# Edits to a two-helix minibinder against a macrocin O-methyltransferase

The target was macrocin O-methyltransferase from Alphaproteobacteria, possibly a single domain of it, with this sequence: MLAPTETGMGDAYVDLIKRSITNYGYLGGDVPFENYRCVIHYELTEAQWKIDPIARPITLLSKKQLDLIEQCVLSIEARGVPGDFIEAGIWRGGVIILMRALLAANNIKARKVFAADSFAGIPKNVRAKGDPVDQWRDRWIAPLDEVKQNIARFGLLDDRIEFVPGFFADTLPHIGDQKFALMRLDSDSYDSVEESLVYLYPLLSPGGIVIIDDWHLIGCKTAVMNYRARHGITDEIKVHDSNAYWIKS

The starting design was a 70-residue minibinder: MRRRRRRRILIYELQYKLRQFQMAFEYFVELVENGNPENDIDFDITKDQLVEDYEEIKEILKKLKENERR

The two are predicted to dock like this:
Amino acid sequence: MLAPTETGMGDAYVDLIKRSITNYGYLGGDVPFENYRCVIHYELTEAQWKIDPIARPITLLSKKQLDLIEQCVLSIEARGVPGDFIEAGIWRGGVIILMRALLAANNIKARKVFAADSFAGIPKNVRAKGDPVDQWRDRWIAPLDEVKQNIARFGLLDDRIEFVPGFFADTLPHIGDQKFALMRLDSDSYDSVEESLVYLYPLLSPGGIVIIDDWHLIGCKTAVMNYRARHGITDEIKVHDSNAYWIKS
Amino acid sequence: MRRRRRRRILIYELQYKLRQFQMAFEYFVELVENGNPENDIDFDITKDQLVEDYEEIKEILKKLKENERR
């Protein structure tokens, strides 16, 4: 029974990370973690967040959505899918922390975590296919230095994390000969999701997984469905707690 | 206190879903006014999203009613 205790400690570490990046450990009260969402942030502007930075979590994801990321990582490991991990649209870096923690907990030594974000908000010329771009322009901004500090406070900032700062149209075409086993798209708008798919999806390994965070937002959903139609992608879309995902054949 | 916190969470979820519905509705109106709805993949996707959002809103309202009874 010696091996199961080491596996159990890795599971407890990842669970603690999830409880920490969501602020569940401090704000959960008597709500089960499975049902917990931090609701305070839905109504706050960035200016209000500056007044009380402790009130805002490092991620807005639910436990179920964080579990999906873990399940995808474990599936990728079990199937031996080559490549690194990327999140496009990282906000305060909560998923980056989780991905890096999953590398440590599972003794994964040959993968990096790519963190792509403008760190400066939405470009002026974003198309408005139902996207409320004027309302989003000043939201979800976390400066790169703040994000690095968030990751460093968890003891997880090192050279296994590759930051890709800038607007996707300027940065993603230049990633080079990178391969990805997991890509998570969390940039909300039609334009940002389309850019991520155009430049990153060809780099996703066969057997790799793409996760779409904003499946419930019409701009995101239409970007995904149009890309799939243009490229003849018929892989089954699965939905888990409003995140959509599929395995690339 | 637990009932009040659960009520607050459900109200914020409802507000969020109403915003999603409004976004889909605005795009649907744009597609009807400016597009070719019979062959436009966006029209079908947006119509289906409106129905899905409506069903989710109904479920949240049901949960709110149930929360007030407990």

The site combined loop and helical surfaces of the target. The binder's first helix ran past target V31, V39, Y42 and E43, then on to the loops bearing P132, H216 and L217. Its second helix lay against the target helix carrying I218, K221, T222, M225 and N226. Every structure and binding effect described here came from computation, not from measurement. Each mutant was made from the best design so far, the incumbent, and compared with it. Edits always refer to binder residues.

## Y16S

Y16S left computed binding essentially unchanged, and the incumbent stayed. Neither the tyrosine nor the serine at this first-helix position held a steady contact with the target, so removing the ring had no evident interaction to disturb.

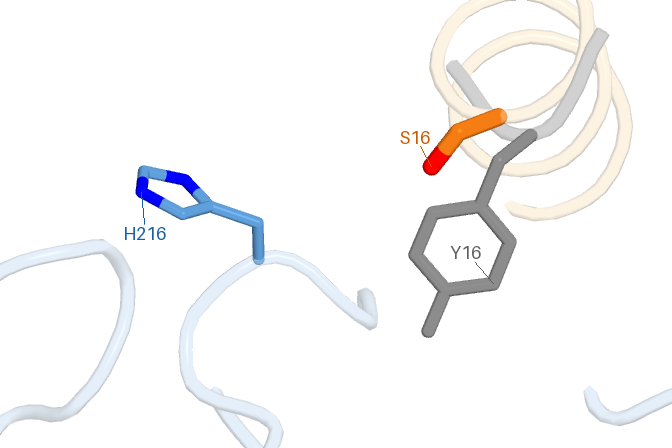
Y16S near target H216, with the old side chain in gray, the new one in orange and target residues in blue. Each close-up shows one of several predicted models, with close polar atoms joined by dashes; only those that persist from model to model count as bonds in the text.

## R5S

With R5S, computed binding went up, and the mutant became the incumbent. The arginine, early in the first helix, had rested against target V31, whereas the serine donated a hydrogen bond to target D30. The binder's N-terminus also engaged: M1 settled against target V31 and P32, and R2 made a backbone hydrogen bond to D30. Farther along, binder M23 lost touch with target G130. A small polar side chain plausibly let this end of the binder fit the loop more closely.

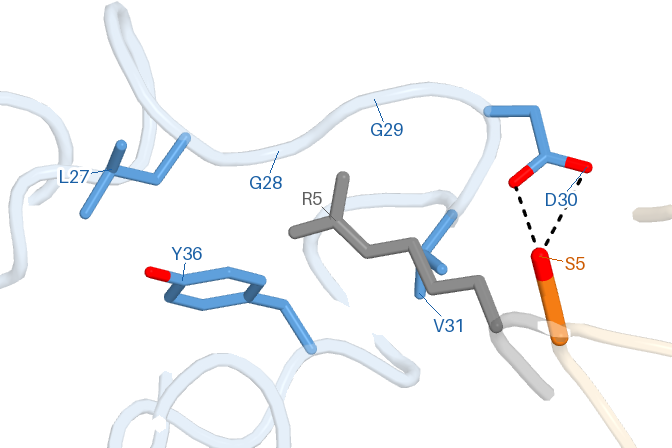
R5S beside target residues L27 to V31 and Y36.

## R2L, I9W and M23G

Computed binding went down when R2L, I9W and M23G were combined, and the edits were discarded. L2 kept the backbone hydrogen bond to target D30 but gave up the arginine's salt bridge. The bulky W9 lay against target R37 and V39 instead of V31. M23 had covered target P132, W136 and L217, while glycine only grazed K129, G130 and I218.

New polar links, including salt bridges from binder D42 to target K129 and binder E52 to target K221, did not compensate. Glycine removes surface and tends to destabilize helices, which makes it a plausible cause, but its effect was not isolated.

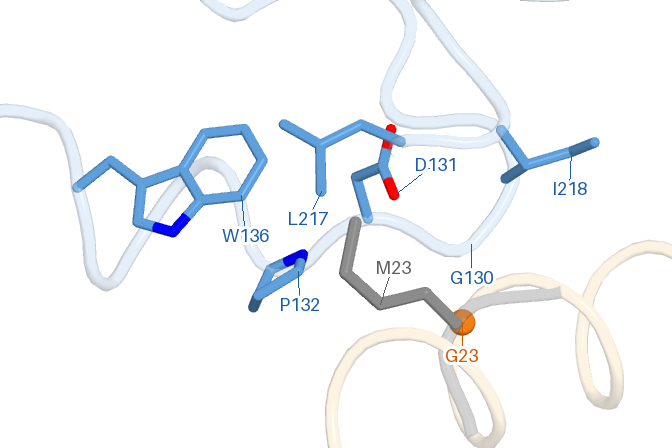
M23G with target G130, D131, P132, W136, L217 and I218.

## R19F

R19F sent computed binding up and was carried forward. The arginine in the first helix had found no lasting partner, but the phenylalanine lay against target P132 and L217, nonpolar residues well suited to an aromatic ring. Binder Y27 gained contact with target G130, while binder M23 let go of W136 and L217. The ring appeared to take over part of the hydrophobic patch from the methionine, and perhaps covered it better.

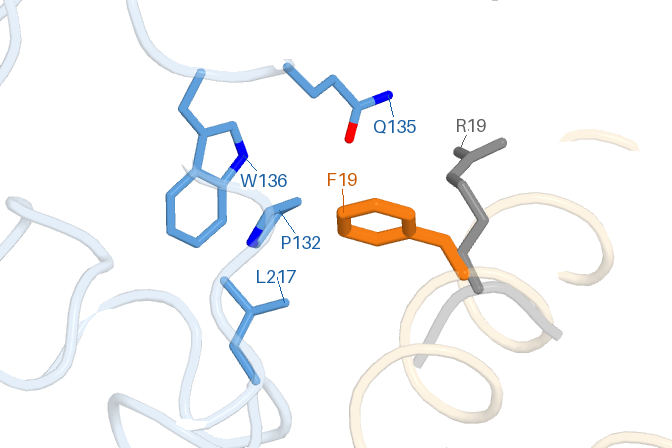
R19F with target P132, Q135, W136 and L217.

## M1N, R2K and Q49D

Together, M1N, R2K and Q49D drove computed binding sharply down, so the incumbent was kept. N1 lost the methionine's hold on target V31 and P32, and K2 retained none of the arginine's interactions with D30. In the second helix, D49 still touched target I218 and exchanged a hydrogen bond to K221 for a salt bridge, which binder E52 also formed.

Binder F19 slipped off target L217, and binder Y16 lost a hydrogen bond to target D214 that it had acquired in the incumbent. Release of the N-terminus could account for the decline, although the aspartate may have contributed.

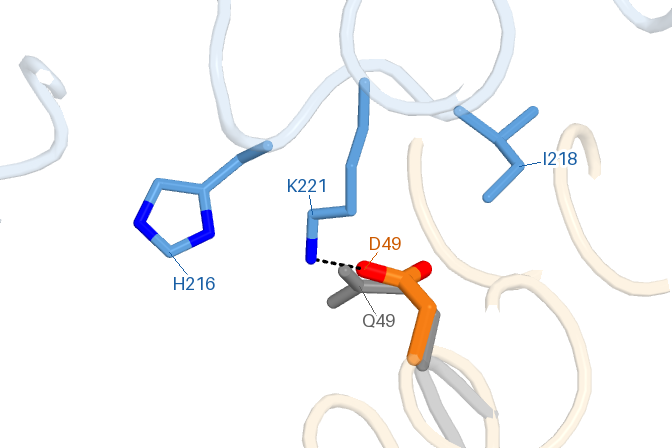
Q49D with target H216, I218 and K221.

## R2Y, Y12E and Y16R

The mutant bearing R2Y, Y12E and Y16R showed a large drop in computed binding and was set aside. Y2 left target D30 for target L27 and D52, and binder M1 came away from V31 and P32. Y12 had spanned target R37, V39 and Y42; the glutamate kept only V39 and sat near the negative E43. R16 lost the bond to target D214 and touched Y42, but lay close to the positive R37. Binder F19 again lost L217. Like-charge repulsion and lost nonpolar contact were both credible causes, and could not be separated.

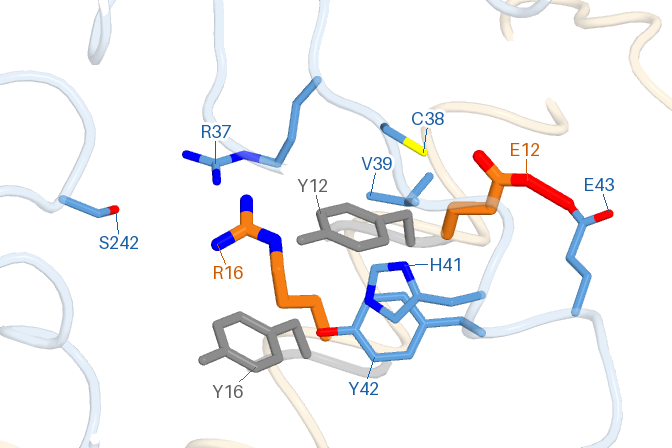
Y12E and Y16R with target R37, C38, V39, H41, Y42, E43 and S242.

## D42L

Computed binding fell with D42L, which was not retained. Both side chains touched target T222 from the second helix, but only aspartate could accept a hydrogen bond from target N226. No other contact changed, suggesting that this polar link was worth more than the leucine's hydrophobic surface.

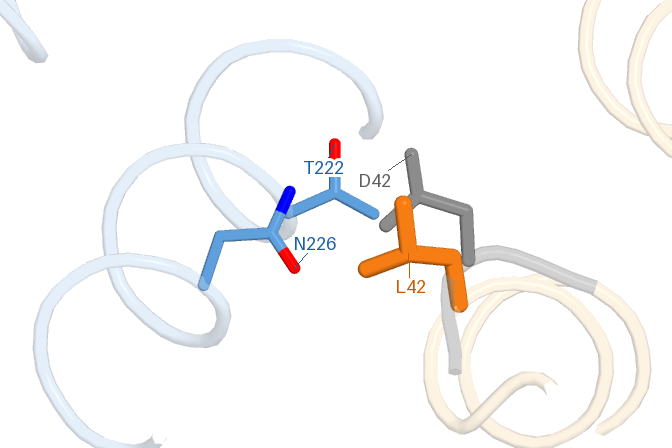
D42L facing target T222 and N226.

## Y12R

Y12R lowered computed binding, and the tyrosine stayed. The arginine still lay along target V39 and Y42 and added a salt bridge to E43, but it lost contact with R37. Binder M23 meanwhile regained target W136 and L217, which was not enough. A flat, uncharged ring probably suited this surface better than a flexible charged chain, particularly with both R37 and E43 nearby.

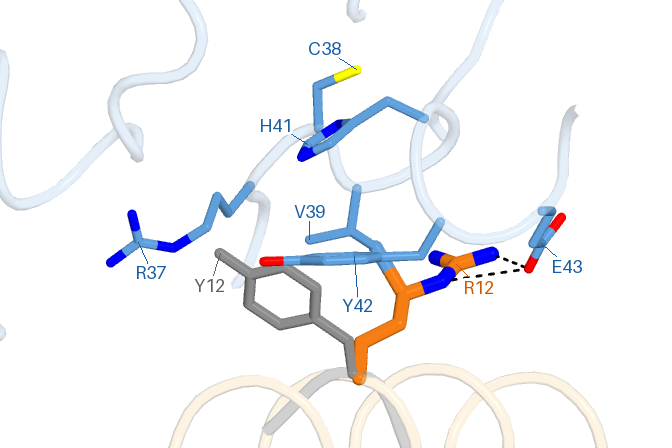
Y12R with target R37, C38, V39, H41, Y42 and E43.

## R2S, Y16E and M23Q

Computed binding rose with R2S, Y16E and M23Q, and all were carried into the new incumbent. S2 preserved the backbone hydrogen bond to target D30 and replaced the salt bridge with a side-chain hydrogen bond. E16 gave up target D214 to lie against target Y42 and hydrogen-bond with it. Q23 touched P132 as the methionine had, and binder Y12 gained a hydrogen bond to target R37.

No single edit could be credited. The result did show that the salt bridge from position 2 was dispensable in this setting.

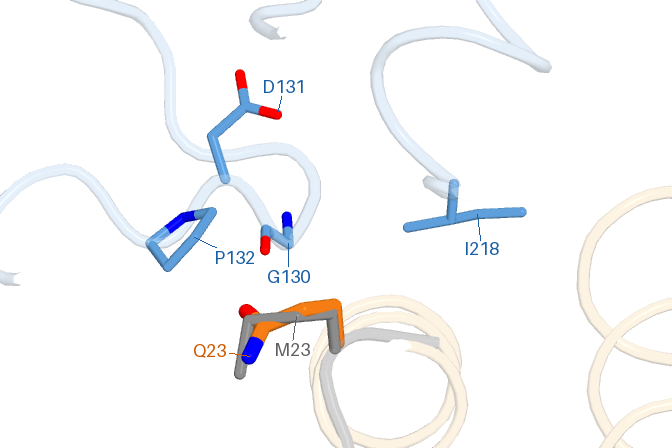
M23Q with target G130, D131, P132 and I218.

## I9L

I9L made no appreciable difference to computed binding, so the incumbent stood. Leucine met target V31 from the first helix just as isoleucine had. This hydrophobic contact seemed indifferent to where the side chain branched.

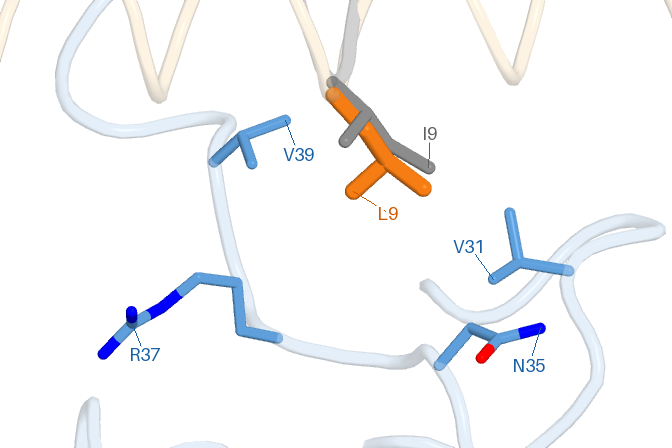
I9L with target V31, N35, R37 and V39.

## S5N, I9L and T46F

Combining S5N, I9L and T46F brought computed binding steeply down, and none was kept. N5 still hydrogen-bonded to target D30 and also pressed against it, while L9 remained on V31. In the second helix, F46 touched target I218 as the threonine had, but binder Y27 lost its contact with that residue.

Because I9L alone had been neutral, suspicion fell on the other edits. The large ring may have crowded Y27 away from I218, or asparagine may have fitted the D30 loop poorly. The modest contact changes did not fully explain so large a loss.

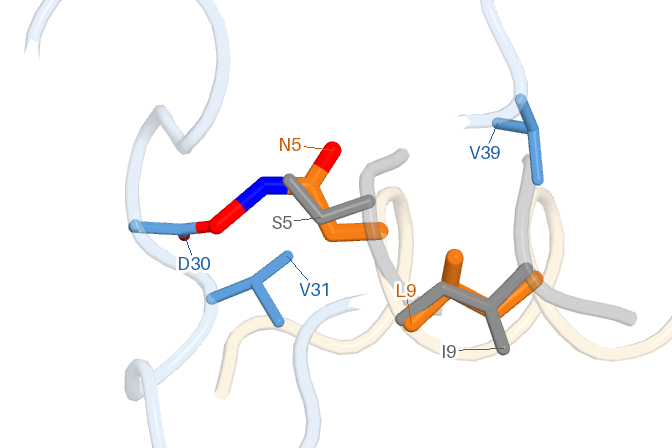
S5N and I9L with target D30, V31 and V39.

## R69N

Computed binding held level with R69N, and the edit was not adopted. At the far end of the second helix, neither side chain engaged the target, consistent with a position outside the interface.

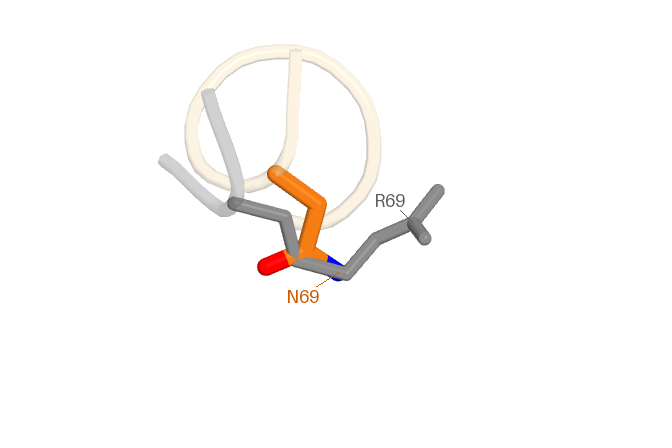
R69N, with no target residue near enough to be drawn.

## Q23L

Q23L left computed binding about where it was, and the glutamine remained. Leucine rested on target P132 in the same way. With methionine, glutamine and leucine all reaching the proline, the contact apparently required some side-chain length but no particular polarity.

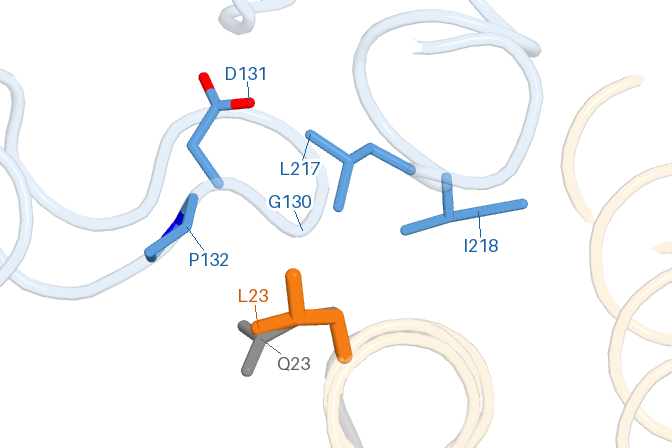
Q23L with target G130, D131, P132, L217 and I218.

## R8L

Computed binding went down with R8L, leaving the incumbent in place. From the first helix, the arginine had lain across target V39 and formed a salt bridge with E43. The shorter, uncharged leucine did neither, and binder E16 also lost its interactions with target Y42. Both the reach and the charge of arginine probably helped to seat this stretch of helix.

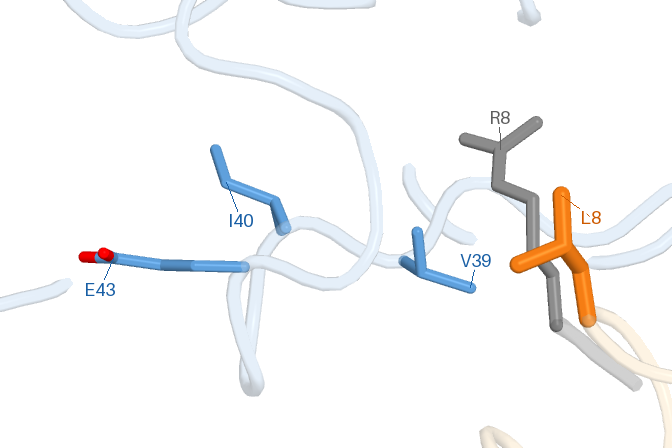
R8L with target V39, I40 and E43.

## E16A

E16A had little effect on computed binding and was not carried forward. Alanine gave up the hydrogen bond to target Y42 and only brushed its ring, while binder A24 gained contact with target I218. The glutamate's bond therefore seemed to contribute little, or to be easily offset.

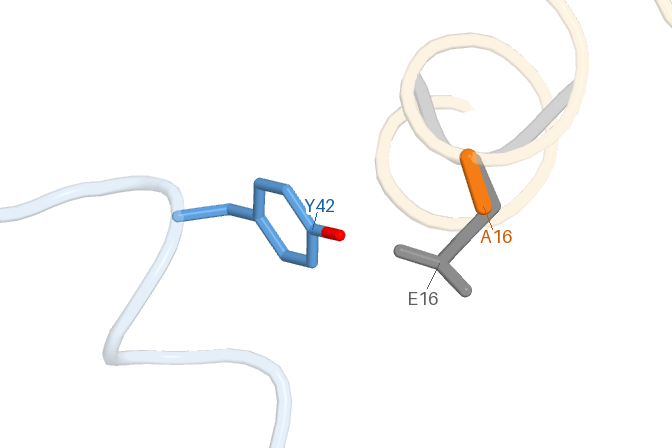
E16A beside target Y42.

## I45V

With I45V, computed binding stayed much the same, and so did the incumbent. The smaller valine still reached target K221, T222 and M225 from the second helix, and binder I41 picked up contact with M225. Either branched hydrophobic residue appeared sufficient here.

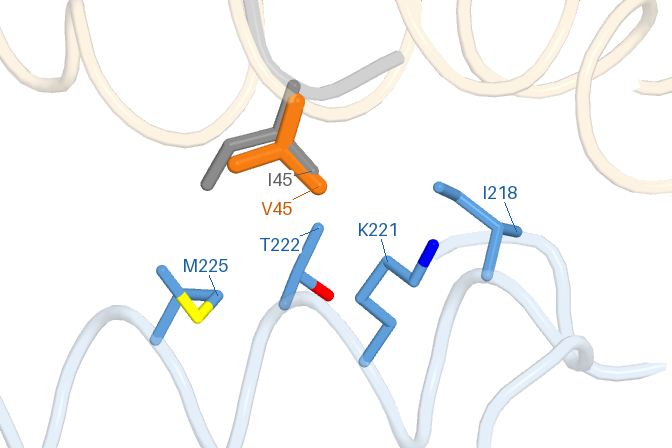
I45V with target I218, K221, T222 and M225.

## E16A, F19Y and Q49R

The combination of E16A, F19Y and Q49R took computed binding down and was dropped. A16 again scarcely met target Y42. Y19 kept P132 and hydrogen-bonded to W136, but lost L217. R49 stayed on I218 and reached the backbone of target W215 and H216, yet it replaced the glutamine's hydrogen bond to K221 with a close approach of positive charges. Binder Y12 also lost its hydrogen bond to target R37.

Since E16A alone had been neutral, the lost L217 contact and the repulsion at K221 were the likelier causes, singly or together.

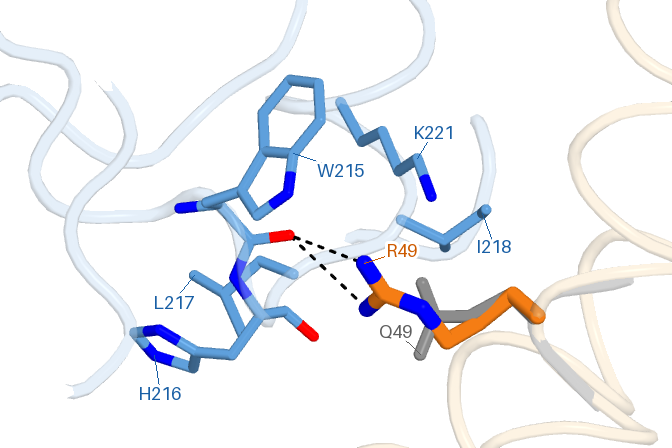
Q49R with target W215, H216, L217, I218 and K221.

## E16P

E16P pushed computed binding far down and was rejected. Proline made no steady contact with the target, binder Q15 lost target Y42, and binder Y12 detached from R37. Alanine had shed the glutamate's hydrogen bond without penalty, so the backbone was the more probable cause. Proline lacks the amide hydrogen that a helix needs and may have kinked this one, displacing its neighbours.

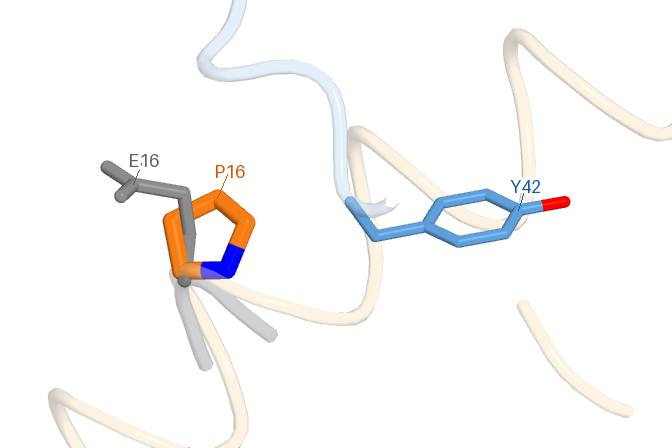
E16P beside target Y42.

## The final design and what the target wants

The best design carried R2S, R5S, Y16E, R19F and M23Q: MSRRSRRRILIYELQEKLFQFQQAFEYFVELVENGNPENDIDFDITKDQLVEDYEEIKEILKKLKENERR

Its computed binding was far above that of the starting design, and its interface was predicted with confidence.

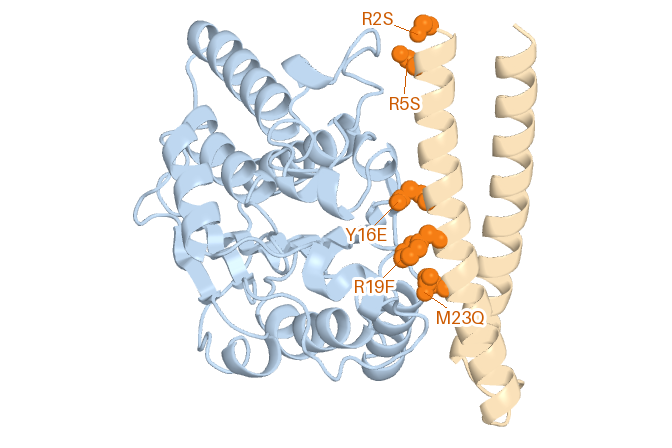
The final complex, with the target in pale blue, the binder in pale orange and side chains that differ from the start as orange spheres.

At the binder's N-terminus, the predictions favored small hydrogen-bonding residues, S2 and S5, toward target D30, with M1 covering V31 and P32 and isoleucine or leucine at position 9 on V31. Along the first helix they favored R8 reaching target V39 and E43, Y12 spread over R37, V39, H41 and Y42, and F19 on P132 and L217. Binder Y27 lay against target K129 and I218. Position 16 accepted glutamate or alanine, and position 23 glutamine or leucine.

On the second helix, the favored arrangement had D42 bonding to target N226 and K129, isoleucine or valine at position 45 against K221, T222 and M225, and T46 and Q49 on I218, with the glutamine hydrogen-bonded to K221.

The predictions argued against proline at position 16, a charged replacement for Y12, and leucine in place of R8 or D42. Less certainly, because the evidence came from combined edits, they disfavored glycine at position 23, a bulky ring at position 46, a loosened N-terminus, and like charges beside target R37, E43 or K221.